# Tuning a nanobody against a T9SS sorting domain

A lysine stands out on this T9SS type A sorting domain-containing protein from Bacteroidota, offering a positive charge beside a hydrophobic patch of leucine, isoleucine and valine. All structures and outcomes here are computed, not measured, and real binding may differ.

Target sequence: MVKLKDKDKEEKARIDLEAVPNPTEYFTNVIVSFDYSKGTATLYDLSGRTISRTEIKGEKTIPVDLTNLPTGIYVVEIKTDTETGGVKVIKK

Starting nanobody: EVQLVESGGGLVQAGESLRLSCAASGSLSGLLAMGWYRQPPGKQREGVAAIDDDGITGYAESVKGRFAISKANAKNTVYLQMNSLRPEDTAVYYCKVLLRSGGYWGQGTQVTVSS

In silico complex, binder last:
């Protein structure tokens, strides 16, 4: 009889967004693991400039287009009525 | 869960320098970037500078060459050195910390540059 219990896992509940592919040359999909009804997905460059902002309405896969952006570091911030999160996206 | 304590704002004359500090407390697990935004009177909040978890920096074009961002990892503190200040730099400056779990903002500190 075996039980698996890991107390180190409880803090991750609110979570990590994933961006796939990352790095990307064109698009990445931001995967949202929580339920929500409304929010925004905002793409920033590293200076904090807003590149794009998209309203989201419960989608669990949010495409983010980086096709015409320079190689560099970008951040996607997801703000919803239930949770917020961020993910760093590397444009190649 | 993250608290941000800003300091260093004030009133200065054009051409002078100020250094802003933002100390983050609480868990910084999943840190993506730390940085500064500002809101000039009557204008929208705009990004100023940020430094990511690997130390790569980014600056708004209007501050390049005059402002320098740095962080002290041992103190979870980000600094903005603001040199050659101009009246146009007058704004409320906000610290922002972005974690994988979301963004956290300071309450802002006023910087006023008189001519």

Numbering runs sequentially along each chain, without an antibody scheme, and residues are the binder's unless assigned to the target. Initially, Asp52, Asp53 and Asp54 in CDR2 surround target Lys88, while Ala50 and Ile56 rest on target Leu46. In CDR3, Lys96 pairs with target Glu77. Each mutant is built on, and compared with, the best design so far.

## G58Y/G103K

With G58Y/G103K in place, the binder is predicted to fall far below the starting design. Gly58 in CDR2 grazes target Leu46 and Ser47, and the Gly103 backbone in CDR3 hydrogen-bonds to target Glu77. The mutant has no reliable pose, perhaps because these glycine sites lack room for large side chains.

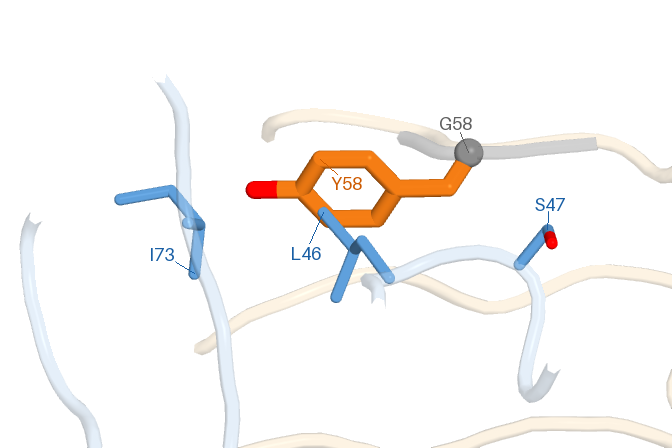
G58Y near target Leu46, Ser47 and Ile73, with the old residue gray, the new orange and the target blue. In every panel, a dashed line is a polar contact in that particular model; the text goes by what most predictions agree on, which may be fewer bonds.

## D54N/L99I

D54N/L99I pushes predicted binding sharply downward. Asparagine removes the charge that pairs Asp54 with target Lys88, while isoleucine branches nearer the backbone where Leu99 brushes target Gly86. Without a dependable pose, neither replacement can be singled out.

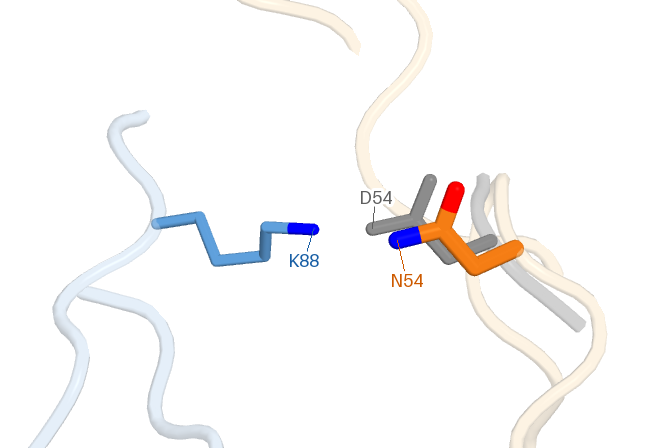
D54N beside target Lys88.

## L32W/A50Q

The verdict on L32W/A50Q is much poorer predicted binding. Leu32 in CDR1 lies against target Gly86 and Val87, and Ala50 against target Leu46. Both replacements add bulk, which may crowd these contacts, and no clear pose emerges.

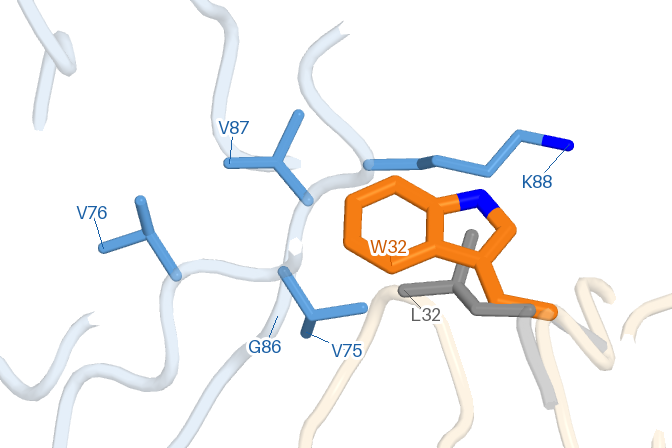
L32W near target Gly86, Val87 and Lys88.

## L99N/G103Y

L99N/G103Y is expected to weaken the complex greatly. Asparagine brings polarity to the light contact with target Gly86, and tyrosine restricts a backbone that bonds to target Glu77. Docking becomes uncertain, possibly because CDR3 needs glycine's flexibility.

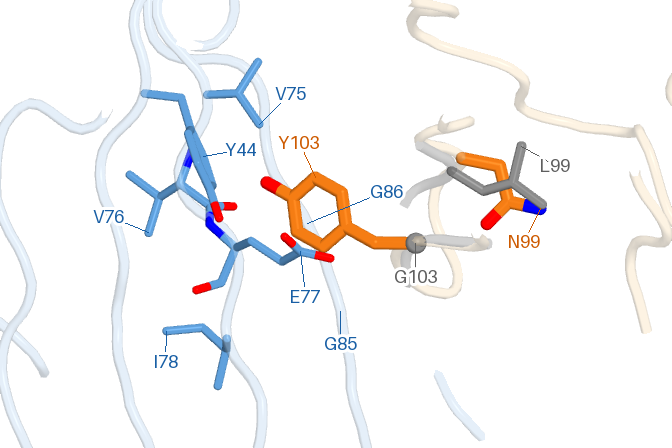
L99N and G103Y near target Tyr44, Glu77 and Gly86.

## T57L/R100Y

Under T57L/R100Y, modelled binding is severely impaired. Thr57 only skims target Leu46, but Arg100 forms a salt bridge with target Asp16 and hydrogen-bonds to the backbone of target Leu17 and Gly86. Tyrosine lacks arginine's charge, which could explain why the binder no longer settles.

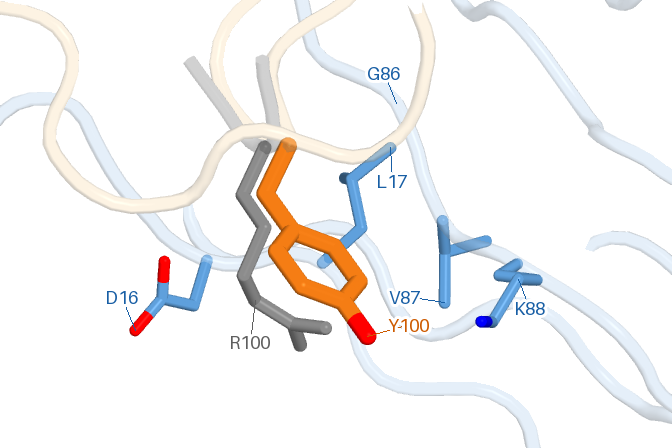
R100Y near target Asp16, Leu17 and Gly86.

## S29D/G58E

With S29D/G58E in place, the binder is predicted to trail the starting design badly. Ser29 has no lasting target contact, so suspicion falls on the long, charged glutamate beside target Leu46, though no trustworthy pose confirms this. The starting sequence remains the best design so far.

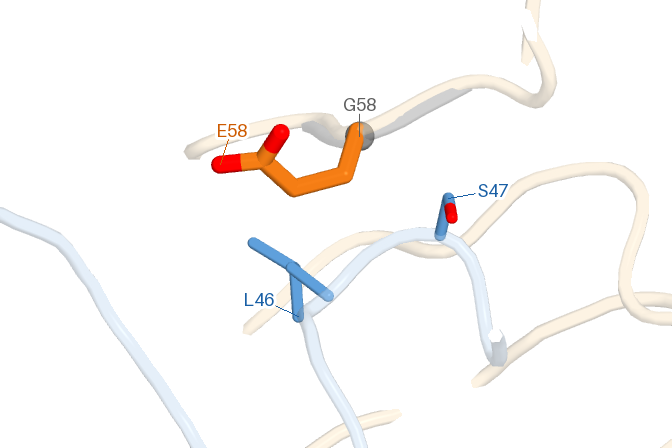
G58E beside target Leu46 and Ser47.

## A33F/Y104I

A33F/Y104I pushes predicted binding upward. Ala33 in CDR1 makes no consistent contact, whereas Phe33 reaches target Val75. Ile104 gives up the faint touch of Tyr104 on target Arg14. Covering hydrophobic surface with a ring plausibly supplies the gain, although the replacements are not separated. Both are carried forward.

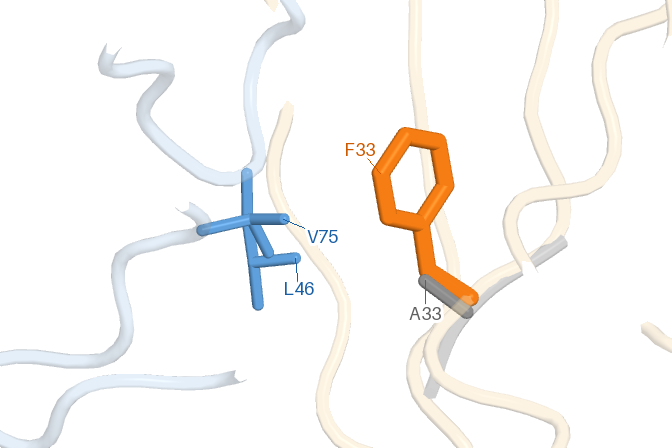
A33F near target Leu46 and Val75.

## G58A/S101Y

The result for G58A/S101Y is improved predicted binding. The Ala58 methyl group nestles against target Leu46 and Ser47, apparently fitting where larger groups do not. Tyr101 trades a backbone hydrogen bond to target Thr84 for packing against target Ile15.

Elsewhere, Phe33 gains target Tyr44 and Leu46, and Leu32 gains target Lys88, while Leu98 loses target Val75. The benefit may therefore be spread across the interface. Both replacements are kept.

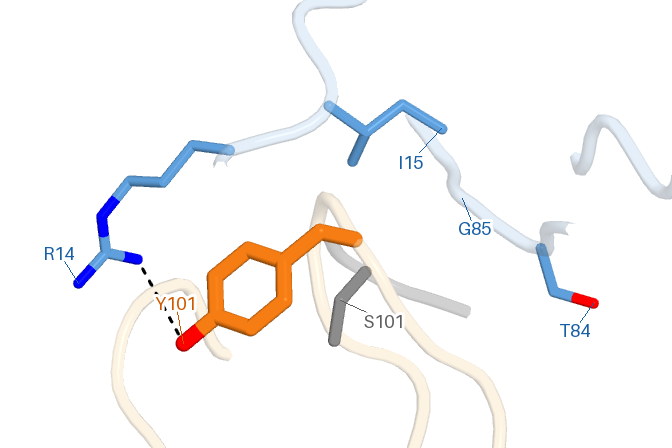
S101Y near target Arg14, Ile15 and Thr84.

## D52Y/Y59F

D52Y/Y59F is expected to weaken the complex substantially. Asp52 both leans on target Leu46 and pairs with target Lys88, whereas Tyr59 merely brushes target Ser47. Exchanging that compact acid for a neutral ring is the likelier reason that no convincing pose remains.

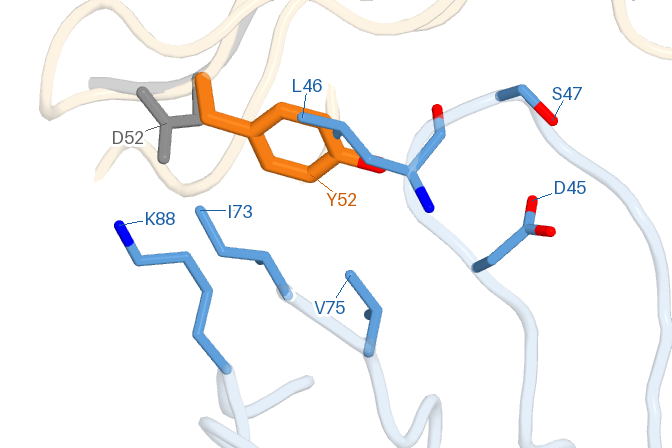
D52Y near target Leu46, Ile73 and Lys88.

## D54G/Y101F

Under D54G/Y101F, predicted binding is roughly preserved. Gly54 loses the salt bridge to target Lys88, and Phe101 leaves target Ile15 for a glancing contact with target Thr84 and Gly85. The Asp54 charge and Tyr101 hydroxyl thus seem dispensable here, but the mutant is not adopted.

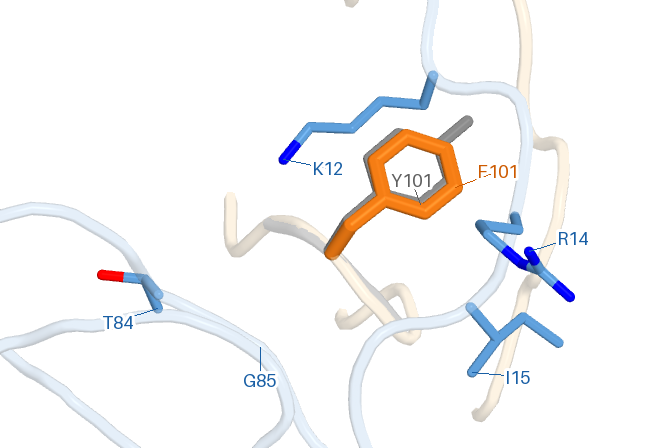
Y101F near target Ile15, Thr84 and Gly85.

## D53F/R100G

With D53F/R100G in place, the binder is predicted to fall well short of the best design so far. Asp53 can no longer pair with target Lys88, nor Arg100 with target Asp16. Losing complementary charge in both loops may be what leaves the pose unresolved.

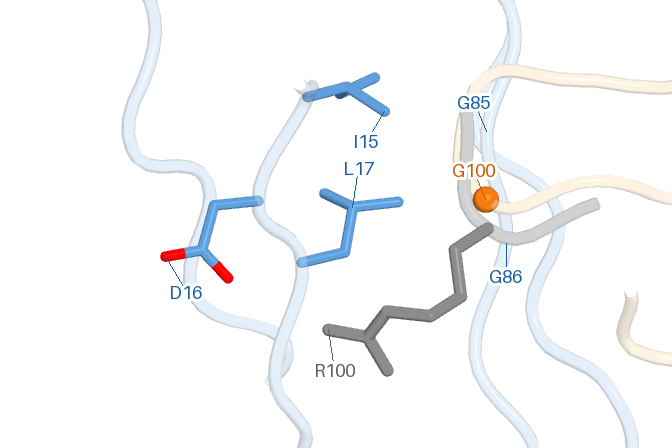
R100G near target Asp16, Leu17 and Gly86.

## S29N/A58Q

S29N/A58Q drives computed binding steeply downward. Ser29 has no steady partner, but Ala58 fits against target Leu46 and Ser47. The mutant's placement is doubtful; glutamine, like tyrosine and glutamate, is probably too large for position 58.

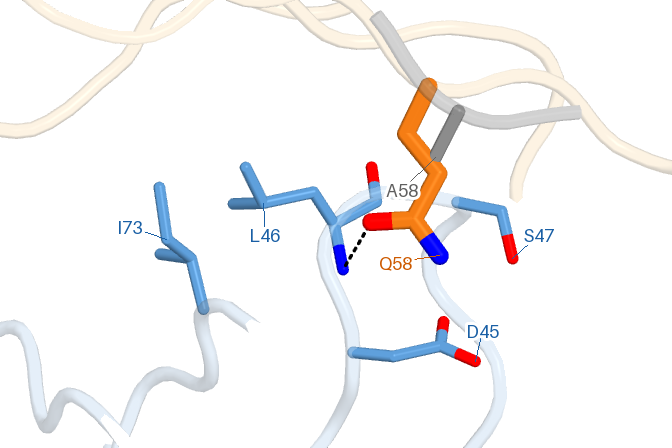
A58Q near target Leu46 and Ser47.

## D53P/D54E

The verdict on D53P/D54E is far poorer predicted binding. Both aspartates pair with target Lys88. Glutamate keeps the charge, whereas proline removes it and constrains the backbone, making D53P the more plausible cause of the uncertain docking.

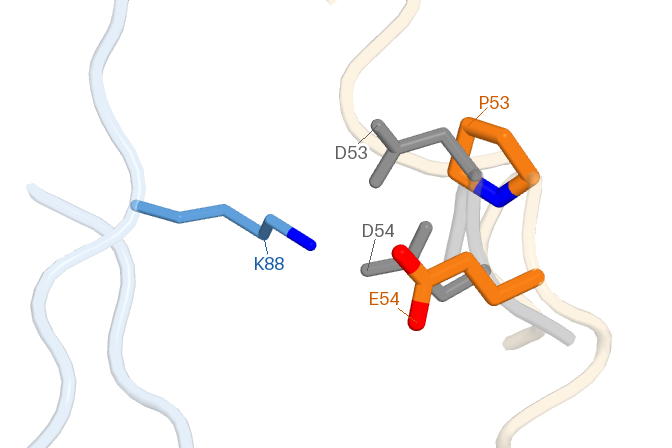
D53P and D54E beside target Lys88.

## L32P/T57S

L32P/T57S is expected to weaken the complex markedly. Leu32 covers target Gly86, Val87 and Lys88, while Thr57 hardly meets target Leu46. No firm pose is found, perhaps because proline shortens the side chain's reach and reshapes CDR1.

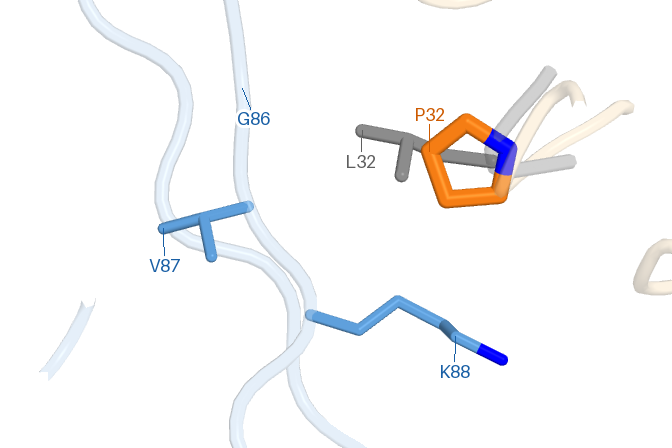
L32P near target Gly86, Val87 and Lys88.

## I56L/L98Y

Under I56L/L98Y, modelled binding is heavily impaired. In the best design so far, Ile56 rests on target Ile73 and Leu98 on target Glu77. Altered branching or the larger ring could spoil this fit, but the pose is too uncertain to say which.

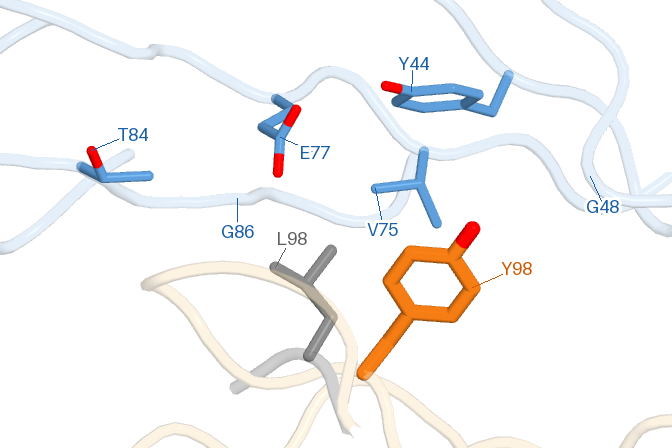
L98Y near target Tyr44, Val75 and Glu77.

## F33R/G103N

With F33R/G103N in place, the binder is predicted to underperform by a wide margin. Arginine puts charge where Phe33 covers target Tyr44, Leu46 and Val75, and asparagine replaces the flexible Gly103, now just touching target Thr84. Either could account for the lack of a credible pose.

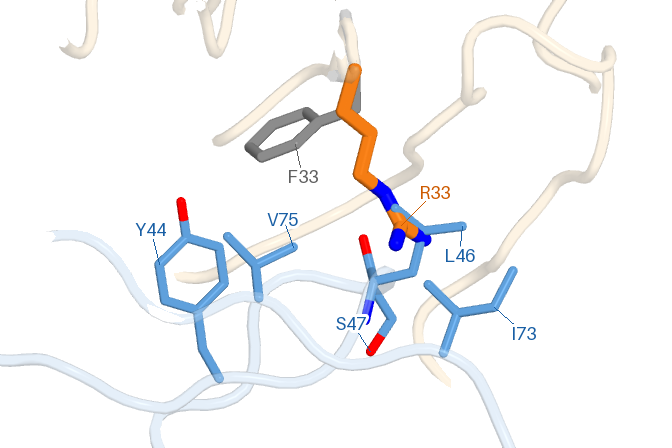
F33R near target Tyr44, Leu46 and Val75.

## D52S/A58Q

D52S/A58Q sends predicted binding far downward. Serine cannot reproduce the Asp52 salt bridge to target Lys88, and glutamine may again crowd target Leu46 and Ser47. The binder cannot be placed reliably.

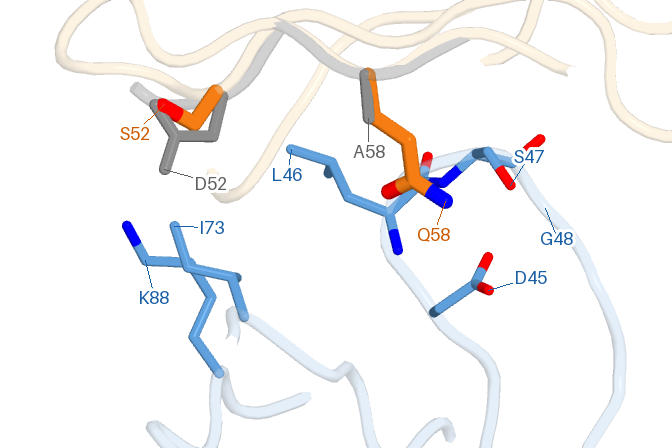
D52S and A58Q near target Leu46, Ser47 and Lys88.

## Y59H/I104Y

The result for Y59H/I104Y is improved predicted binding. His59 grazes target Ser47 just as tyrosine does, and the restored Tyr104 has no stable contact, so local contacts do not explain the gain. A new backbone hydrogen bond between Leu99 and target Gly86 suggests an indirect adjustment of CDR3. Both replacements are kept.

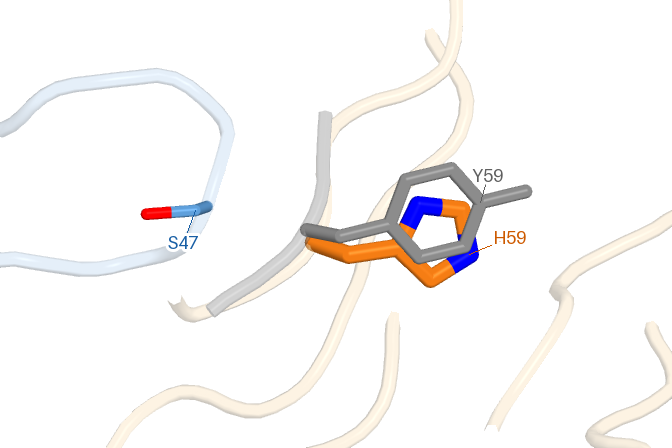
Y59H beside target Ser47.

## D52N/G102D

D52N/G102D is expected to weaken the complex greatly. Asparagine retains the shape of Asp52 but not its charge toward target Lys88, while aspartate may disturb the backbone hydrogen bond between Gly102 and target Thr84. The mutant lacks a dependable pose and is set aside.

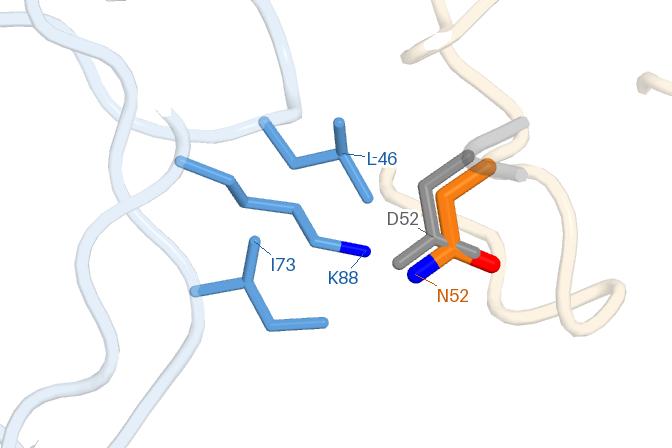
D52N near target Leu46, Ile73 and Lys88.

## A33F/G58A/Y59H/S101Y

The best design overall carries A33F/G58A/Y59H/S101Y, with position 104 back to tyrosine. Its interface is confidently modelled, and its predicted binding is far better than the starting design's.

Final sequence: EVQLVESGGGLVQAGESLRLSCAASGSLSGLLFMGWYRQPPGKQREGVAAIDDDGITAHAESVKGRFAISKANAKNTVYLQMNSLRPEDTAVYYCKVLLRYGGYWGQGTQVTVSS

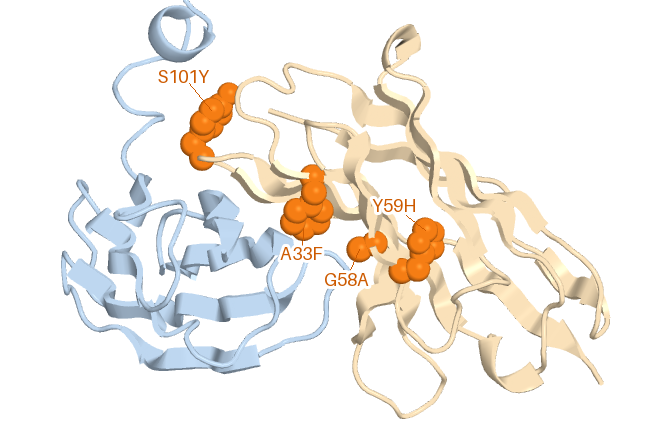
The whole complex, with the target pale blue, the binder pale orange and side chains that differ from the start as orange spheres.

## What this target wants from a binder

Because replacements come in pairs, preferences at single positions are inferences. The predictions favor hydrophobic groups sized to their sites: Phe33 over target Tyr44, Leu46 and Val75, and small alanines at 50 and 58 against target Leu46. Around these, Leu32 meets target Val87, Ile56 target Ile73, Leu98 target Glu77, and an aromatic ring at 101 target Arg14.

They also favor acids at 52 and 53 facing target Lys88, with Asp54 more negotiable, and Lys96 opposite target Glu77. In CDR3, Leu99, Arg100 and Gly102 hydrogen-bond to the target backbone, although the salt bridge from Arg100 to target Asp16 is absent from the final model.

The changes to avoid, on these predictions, are extra bulk at 32, 50, 58 or 98, charge at 33, proline at 32 or 53, neutral residues at 52 or 100, and side chains in place of Gly102 or Gly103.